Substitutions in an antibody Fv modelled against ribosomal protein uS8

The target was bacterial small ribosomal subunit protein uS8: MSHSDPIADLFTRLRNAAAVGHASLSVPHSKQKEILAKTLVREDVLVEAKVEGKGVEKVLLLKLPAKGTAYLHYKRISKPGQRIYIQVDRIKRIQNGLGLALISTSKGIMTDQEARKAKMGGELLVEIW

The starting Fv, numbered sequentially along its heavy (HC) and light (LC) chains, was: VH: EVQLVESGGGLVQPGGSLRLSCAASGFEIYVGRIHWVRQAPGKGLEWVGLIRAPRDRIIYDPKFQDRATISADNSKNTAYLQMNSLRAEDTAVYYCARWEGFSLDYWGQGTLVTVSS VL: DIQMTQSPSSLSASVGDRVTITCRASRDVDHEVNWYQQKPGKAPKVLIYYSDILEEGVPSRFSGSGSGTDYTLTISSLQPEDFATYYCLQGEPRPWTFGQGTKVEIK

Computed backbone of the complex, before any changes:
Amino acid sequence: MSHSDPIADLFTRLRNAAAVGHASLSVPHSKQKEILAKTLVREDVLVEAKVEGKGVEKVLLLKLPAKGTAYLHYKRISKPGQRIYIQVDRIKRIQNGLGLALISTSKGIMTDQEARKAKMGGELLVEIW
Amino acid sequence: EVQLVESGGGLVQPGGSLRLSCAASGFEIYVGRIHWVRQAPGKGLEWVGLIRAPRDRIIYDPKFQDRATISADNSKNTAYLQMNSLRAEDTAVYYCARWEGFSLDYWGQGTLVTVSS
Amino acid sequence: DIQMTQSPSSLSASVGDRVTITCRASRDVDHEVNWYQQKPGKAPKVLIYYSDILEEGVPSRFSGSGSGTDYTLTISSLQPEDFATYYCLQGEPRPWTFGQGTKVEIK
């Protein structure tokens, strides 16, 4: 698997773990992955995210909810080499509010609901449902 | 126009139980997040817990977890707070409020619970 | 649990005064701070969210600032309708916690 898009790799691993019903997974740590994972915990997509290990052996340990309640779909939108930006007036609800999107704004990573409330557009990273 | 209306408050003896209702209009609670906040007379605001209806996520302040139950009935667009083993210290106005994005943007007017013998 | 400590607990001010209220979190809350206004017998009303974003319909004399553990609500020119109690709320980690409140009174 190419690591030219480590964020797409994170979401692919999350989707696969959720589809199989795994309770947890571990990925190599990065600050960007940590910020995304904490946002997903805040939004109840994940149960827990914590950093373990030191230096180059740091991992991001992610705990998933039970299979019947887990999100099963992760659609990577913006990619390195083809960035997708969305203006606030075009940010729509995902699955009529049952899903979410993550958007990188000038104030940090926000969900679609947060970005609309703050009236901020940004880079549309992923849609989850 | 978003509106929240609490009901079910009243006088309860110590050790008793009470179920509060939060009827919502102007939005659907099944895709929303409802918080319960209380305020003892002359005191500050105290967070009790929340329900996030998608995926049935319910979170409490730990000091209430063993005697509070938060739930929702999507067909009635209503959230509930059940409190058991009530004490005098539980005397407060109980609010429900909607969490939208970053804040509690709409609040009900509150319902008074009085716990005394 | 994160503690939110407001300062001052009360203050007296005149119409037209600049009023500053601070909240200090017991650890970094990363701009996840809201400010609420409450008048006697009424529910709280949000003024500022995400530390410095003004809620729609709230007068521009209200502003928020801060980062890390220290956050400030400022009223640039106090008006008669601004005499109320103000609360901060942190929403970063669970449980969500309010500051103890700051009562702003007429002098």
């Amino acid at each position: 698997m190419s690591h030219s898009d480590p964020i797409a790799d994170l979401f692919t691993r999350l989707r696969n773990a959720a589809a199989v019903g795994h309770a947890s997974l571990s990925v190599p740590h990065s600050k960007q992955k940590e910020i995304l994972a904490k946002t997903l915990v805040r939004e109840d997509v994940l149960v827990e995210a914590k950093v373990e290990g030191k230096g180059v052996e740091k991992v991001l340990l992610l705990k998933l909810p039970a299979k019947g309640t887990a999100y099963l779909h992760y659609k990577r939108i913006s990619k390195p080499g083809q960035r997708i930006y969305i203006q606030v007036d075009r940010i729509k609800r995902i699955q009529n509010g049952l899903g979410l999107a993550l958007i990188s704004t000038s104030k940090g990573i926000m969900t679609d609901q947060e970005a609309r409330k703050a009236k901020m557009g940004g880079e549309l990273l992923v849609e989850i449902w | 126009e978003v509106q929240l209306v609490e009901s079910g408050g009243g006088l309860v003896q110590p050790g008793g139980s009470l179920r509060l209702s939060c009827a919502a209009s102007g939005f659907e609670i099944y895709v929303g997040r409802i918080h319960w906040v209380r305020q003892a007379p002359g005191k500050g605001l105290e967070w009790v817990g929340l329900i996030r209806a998608p995926r049935d996520r319910i979170i409490y302040d730990p000091k209430f977890q063993d005697r509070a139950t938060i739930s929702a009935d999507n067909s009635k667009n209503t959230a509930y707070l059940q409190m058991n083993s009530l004490r005098a210290e539980d005397t407060a106005v109980y609010y429900c409020a909607r969490w939208e994005g970053f804040s509690l943007d709409y609040w009900g007017q509150g319902t008074l619970v009085t716990v005394s013998s | 649990d994160i503690q939110m400590t407001q300062s001052p607990s009360s203050l007296s001010a005149s119409v037209g005064d600049r009023v500053t209220i601070t909240c200090r979190a017991s650890r970094d809350v990363d701009h996840e701070v809201n400010w609420y206004q409450q008048k006697p017998g009424k529910a709280p009303k949000v003024l500022i969210y995400y530390s410095d974003i003004l809620e729609e319909g709230v007068p521009s004399r209200f502003s928020g600032s801060g980062s890390g553990t220290d956050y400030t609500l400022t009223i640039s020119s106090l008006q008669p309708e601004d005499f109320a109690t103000y609360y901060c709320l942190q929403g970063e980690p669970r449980p969500w916690t309010f500051g103890q409140g700051t009562k702003v009174e007429i002098k």

Binding was never measured; all structures and outcomes here are computed predictions.

Trial 1, HC Pro54Tyr with LC Gly91Asn, was predicted to boost binding. In CDR-H2, proline had touched only target Leu98, whereas tyrosine lay against both Leu98 and Tyr71. LC Asn91 only grazed target Arg42, and HC Arg52 lost its contacts with target Glu43 and Asp44. Fuller coverage of the hydrophobic loop residues may explain the gain, though neither substitution was tested alone. This variant became the parent sequence.

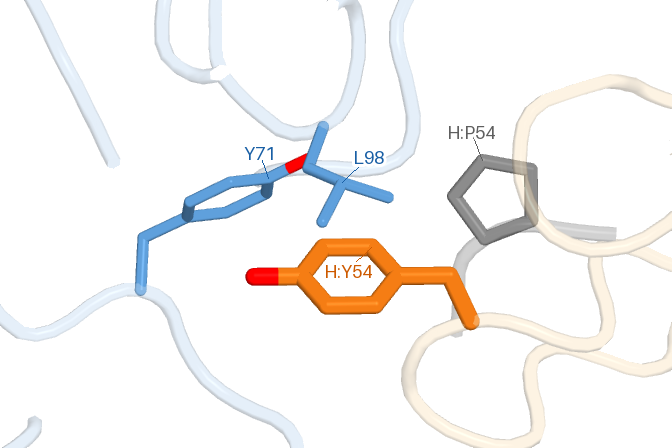
HC Pro54Tyr beside target Tyr71 and Leu98, with the old side chain gray, the new one orange and target residues blue. Here and below, any dashes link polar atoms that lie close in one sampled model; the discussion ignores those that don't recur across predictions.

Trial 2, HC Tyr30Ile with LC Tyr50Ser/Arg94Leu, gave a predicted loss. HC Ile30 still met target Leu98, but LC Ser50 no longer reached target Lys107, and neutral LC Leu94 gave up the salt bridge to target Asp44. LC Asp52 and Ile53 also let go of Lys107, suggesting a wider loosening of CDR-L2. The parent sequence was kept.

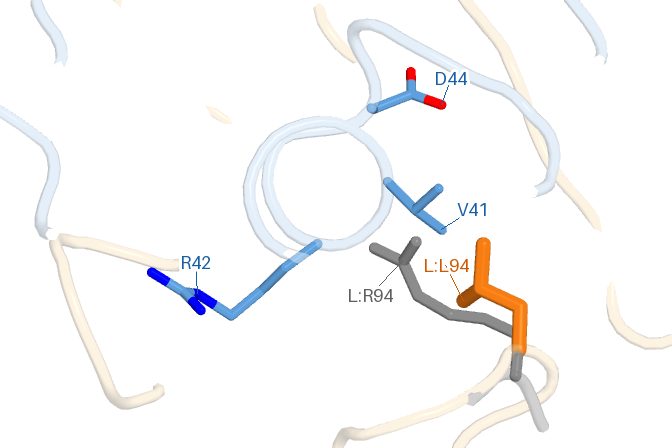
LC Arg94Leu with target Val41, Arg42 and Asp44.

Trial 3, HC Tyr54Phe/Gly101Ser/Phe102Tyr with LC Asp52Glu, was predicted to bind far worse. HC Phe54 and LC Glu52 preserved their predecessors' contacts. In CDR-H3, Ser101 hydrogen-bonded to the backbone of target Gln113, and Tyr102 added hydrogen bonds to target Arg42 and the Ile109 backbone. However, HC Glu100 lost target Gln113 and HC Arg57 lost its salt bridge to target Asp44. The new hydroxyls may have bonded at the expense of the surrounding fit. Nothing was carried forward.

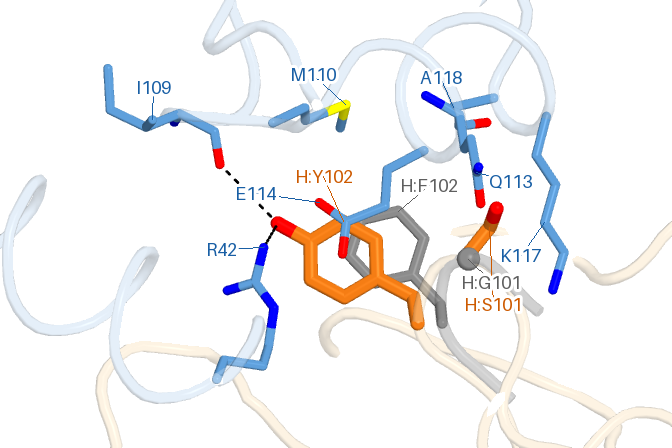
HC Phe102Tyr and Gly101Ser with target Arg42, Ile109, Met110, Gln113, Glu114 and Lys117.

Trial 4, HC Tyr30Arg/Arg33Asn with LC Asn91Ser, was predicted to diminish binding. HC Arg33, in CDR-H1, had formed salt bridges with target Glu43 and Asp44; the shorter, neutral asparagine reached neither, although HC Arg52 moved in. HC Arg30 had little of the tyrosine's contact with target Leu98, and LC Ser91 remained peripheral. Weaker charge pairing in this parent sequence was one possible cause, and the variant was dropped.

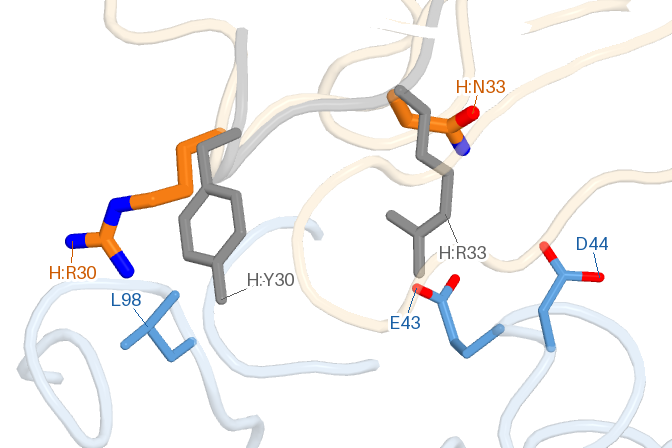
HC Arg33Asn and Tyr30Arg with target Glu43, Asp44 and Leu98.

Trial 5, HC Arg33His/Arg55Ala with LC Asp52Gly/Arg94Lys, produced a large predicted loss. The variant could not be placed reliably on the target, so its contacts were unknown. In the parent sequence, which was retained, HC Arg33 paired with target Glu43 and Asp44, HC Arg55 rested on target Thr69 and Tyr71, and LC Asp52 paired with target Lys107. Removing these together may have cost too much, even with the charge at LC 94 conserved.

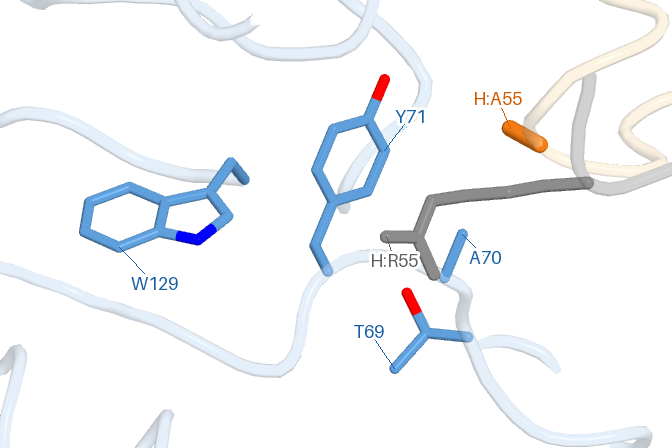
HC Arg55Ala with target Thr69, Ala70, Tyr71 and Trp129.

Trial 6, HC Arg33Trp/Ser103His with LC Tyr50His/Arg94Asp, was predicted to be highly damaging and was discarded. Again no dependable binding arrangement emerged. HC Arg33 and LC Arg94 had both formed salt bridges with target Asp44, so replacing them with a neutral ring and a like charge plausibly disfavored that acidic site. The effects of the histidines could not be separated out.

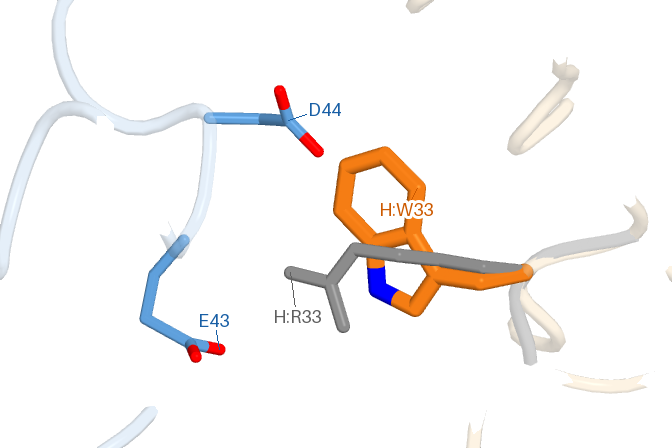
HC Arg33Trp, laid onto the parent sequence's pose, with target Glu43 and Asp44.

Trial 7, HC Arg55Phe with LC Ile53Tyr, was predicted to diminish binding sharply. HC Phe55 sat against target Asp44 and Tyr71, without the arginine's contact with Thr69 or its hydrogen bond to the Ala70 backbone. LC Tyr53 kept target Lys107 and added Ala118. Elsewhere, HC Tyr30 left target Leu98 and LC Asp52 lost its salt bridge to Lys107. These shifts did not clearly explain so large a drop. The parent sequence stood.

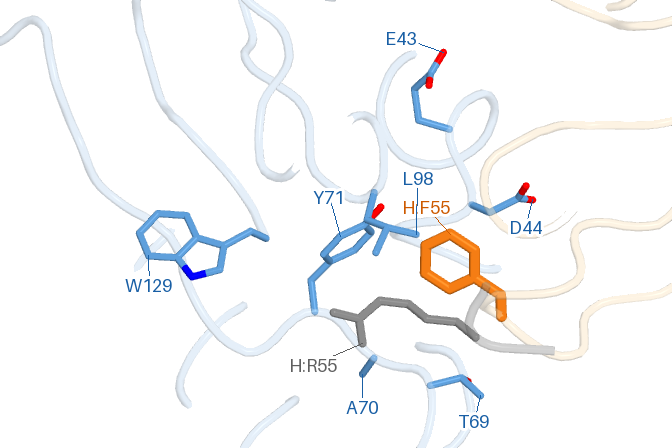
HC Arg55Phe with target Asp44, Thr69, Ala70 and Tyr71.

Trial 8, HC Arg33Pro/Gly101Asn with LC Tyr50Arg/Ile53Ala, was predicted to bind much worse and was set aside. HC Pro33 lost the acidic target pair, and LC Ala53 lost target Lys107. LC Arg50 traded contact with Lys107 for a probably repulsive position near target Arg42. HC Asn101 pressed against target Gln113 and Lys117 while neighboring HC Phe102 came off target Met110, hinting that asparagine fitted poorly beside this helix.

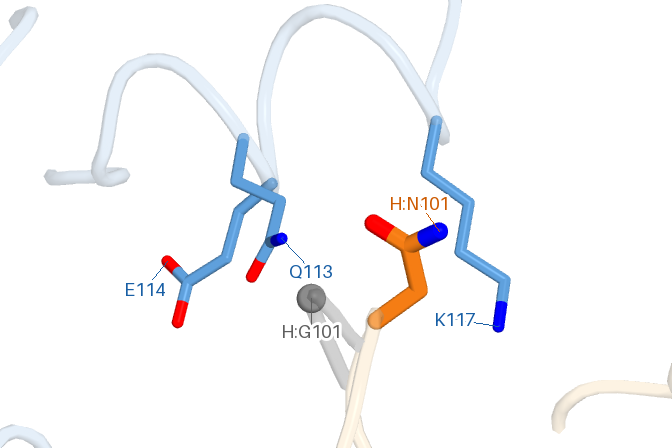
HC Gly101Asn with target Gln113, Glu114 and Lys117.

Trial 9, HC Arg33Asn/Arg57His with LC Tyr49Gly, led to a predicted loss. HC Asn33 again made no lasting contact, and HC His57 touched target Asp44 and Thr69 without the former salt bridge, although HC Arg52 took up both Glu43 and Asp44. Glycine removed the LC framework tyrosine that had lain along target Lys117 and hydrogen-bonded to its backbone, a likely further cost. The parent sequence was unchanged.

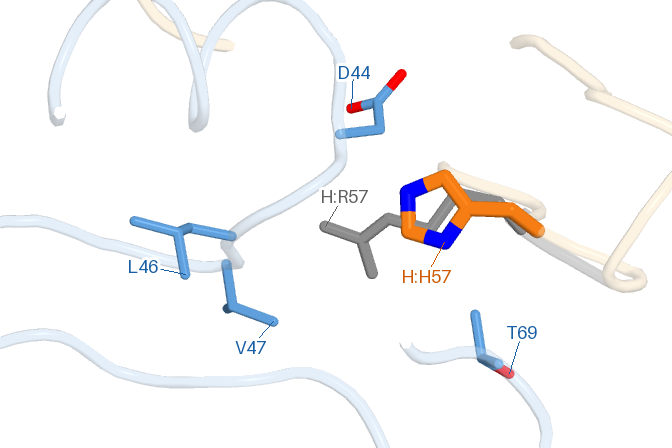
HC Arg57His with target Asp44, Leu46, Val47 and Thr69.

Trial 10, HC Arg55Phe/Trp99Arg with LC Arg94Lys, was predicted to be advantageous. HC Trp99, in CDR-H3, had made no stable contact. Arginine there formed a salt bridge with target Asp44 and a hydrogen bond to the Arg42 backbone, despite approaching that residue's positive charge. LC Lys94 preserved its position's salt bridge to Asp44, while HC Arg57 lost its own. HC Phe55 now covered target Thr69, Ala70 and Tyr71, so its effect seemed to depend on context. HC Arg99 was a plausible but unisolated source of the gain. All three substitutions entered the parent sequence.

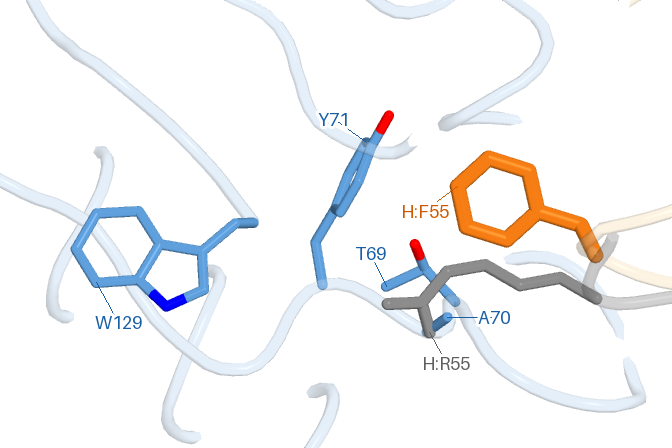
HC Arg55Phe with target Thr69, Ala70, Tyr71 and Trp129.

Trial 11, HC Gly101Ala with LC Glu32Phe/Ile53Tyr/Glu92Tyr, gave a predicted gain. HC Ala101 exchanged glycine's backbone hydrogen bond to target Gln113 for close contact with Gln113, Glu114 and Lys117; a methyl may suit this helix face better than a polar group. LC Phe32 replaced a salt bridge to target Arg42 with ring contact, joined by LC Tyr92, whose predecessor had only skimmed target Lys38. Aromatic rings can associate favorably with arginine's flat, charged end. LC Tyr53 met target Ala118 where isoleucine had met Lys107, and HC Arg99 now paired with target Glu43 and Glu114. The set was adopted as the parent sequence.

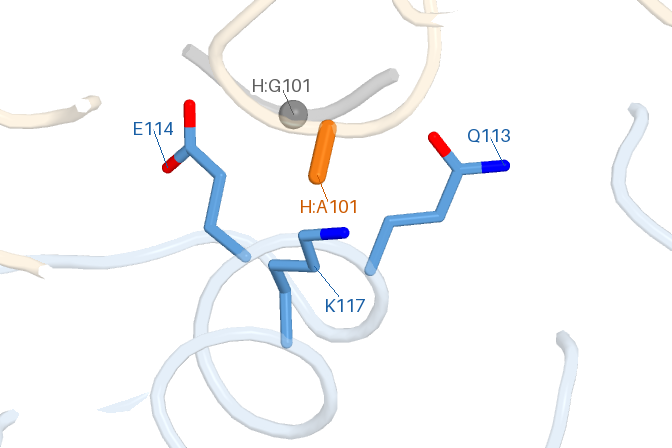
HC Gly101Ala with target Gln113, Glu114 and Lys117.

Trial 12, HC Arg57Lys/Arg99Glu/Phe102Ile with LC Phe32Leu, was predicted to be severely damaging. Reversing the charge at HC 99 abolished the salt bridges to target Glu43 and Glu114. HC Ile102 held Glu114 but lost target Met110 and Lys117. Both changes probably hurt, as LC Leu32 still met target Arg42 and HC Lys57 gained a hydrogen bond to the target Asp44 backbone. None was kept.

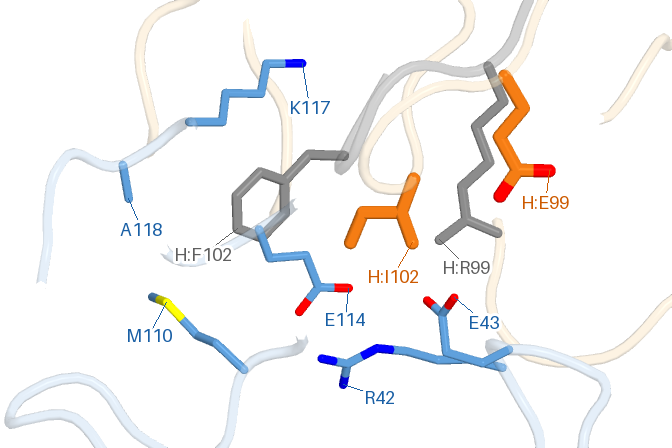
HC Phe102Ile and Arg99Glu with target Glu43, Met110, Glu114 and Lys117.

Trial 13, HC Tyr30Ile/Arg33Val, was predicted to be tolerated, with about the same binding. Either residue at HC 30 only brushed target Leu98. HC Val33 lost the salt bridges to target Glu43 and Asp44, but HC Arg52 engaged Glu43 and HC Arg57 bonded to the Asp44 backbone. HC Arg99, absent from the earlier variants at position 33, may have made Arg33 dispensable. The parent sequence stayed.

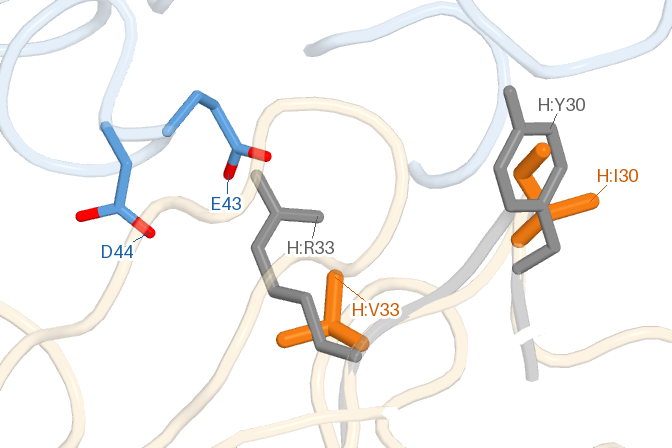
HC Arg33Val and Tyr30Ile with target Glu43 and Asp44.

Trial 14, LC Tyr50Asn/Lys94Arg, was predicted to bind worse. LC Arg94 reproduced the lysine's bonds to target Asp44 and the Arg42 backbone. LC Asn50 lost both the tyrosine's hydrogen bond to the target Lys107 backbone and its contact with Met110, making it the likelier cause. HC Arg99 also lost target Glu114. The variant was not adopted.

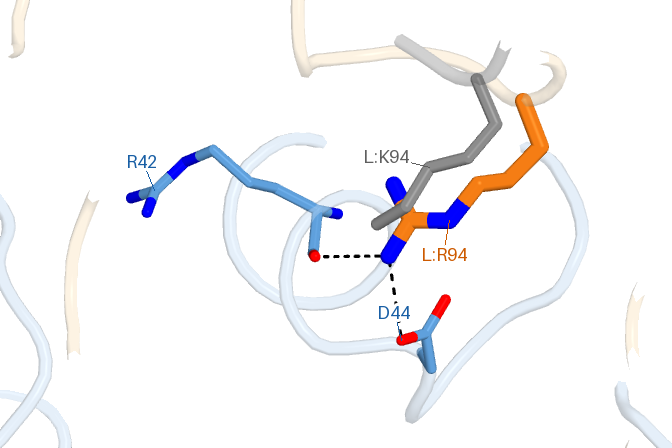
LC Lys94Arg with target Arg42 and Asp44.

Trial 15, HC Tyr54Ile/Phe55Met/Phe102Tyr with LC Tyr92Gln, brought a large predicted loss. HC Ile54 kept target Leu98, while HC Met55 held Tyr71 but exchanged Thr69 for Val45. HC Tyr102 retained only target Glu114, losing Met110 and Lys117, and LC Gln92 left target Arg42. Reduced aromatic contact at several sites probably added up. The parent sequence was retained.

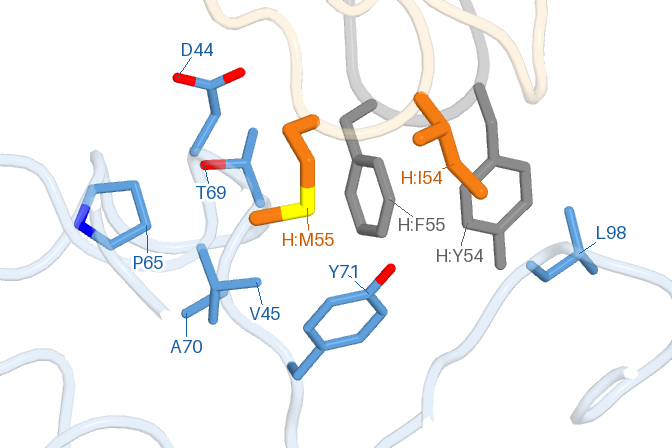
HC Phe55Met and Tyr54Ile with target Val45, Thr69, Tyr71 and Leu98.

The best design came from trial 11 and was predicted, with a confidently modelled interface, to bind far better than the start. It carried HC Pro54Tyr/Arg55Phe/Trp99Arg/Gly101Ala and LC Glu32Phe/Ile53Tyr/Gly91Asn/Glu92Tyr/Arg94Lys.

Its sequence was: VH: EVQLVESGGGLVQPGGSLRLSCAASGFEIYVGRIHWVRQAPGKGLEWVGLIRAYFDRIIYDPKFQDRATISADNSKNTAYLQMNSLRAEDTAVYYCARREAFSLDYWGQGTLVTVSS VL: DIQMTQSPSSLSASVGDRVTITCRASRDVDHFVNWYQQKPGKAPKVLIYYSDYLEEGVPSRFSGSGSGTDYTLTISSLQPEDFATYYCLQNYPKPWTFGQGTKVEIK

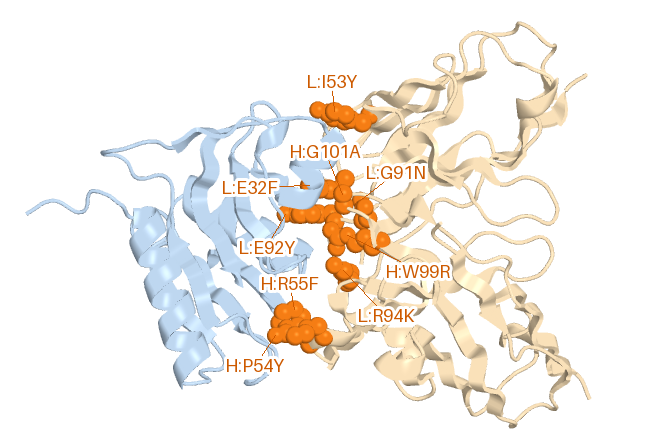
The whole final complex, with the target pale blue, the binder pale orange and side chains that differ from the start as orange spheres.

Because substitutions always came in groups, preferences at single positions remained inferences. The predictions favored positive side chains facing target Glu43, Asp44 and Glu114, particularly arginine at HC 99 and lysine or arginine at LC 94, with HC Arg33 replaceable in the final background. They favored aromatic rings at HC 54 and 55 over target Leu98, Thr69 and Tyr71, and at LC 32 and 92 around target Arg42. Along target Lys107 to Ala118, they favored a small nonpolar residue at HC 101, phenylalanine at HC 102 and tyrosines at LC 49 and 50, with LC Glu55 pairing with target Lys117. They disfavored variants with acids at HC 99 or LC 94, serine or asparagine at HC 101, or any tested replacement of HC Phe102 or LC Tyr50.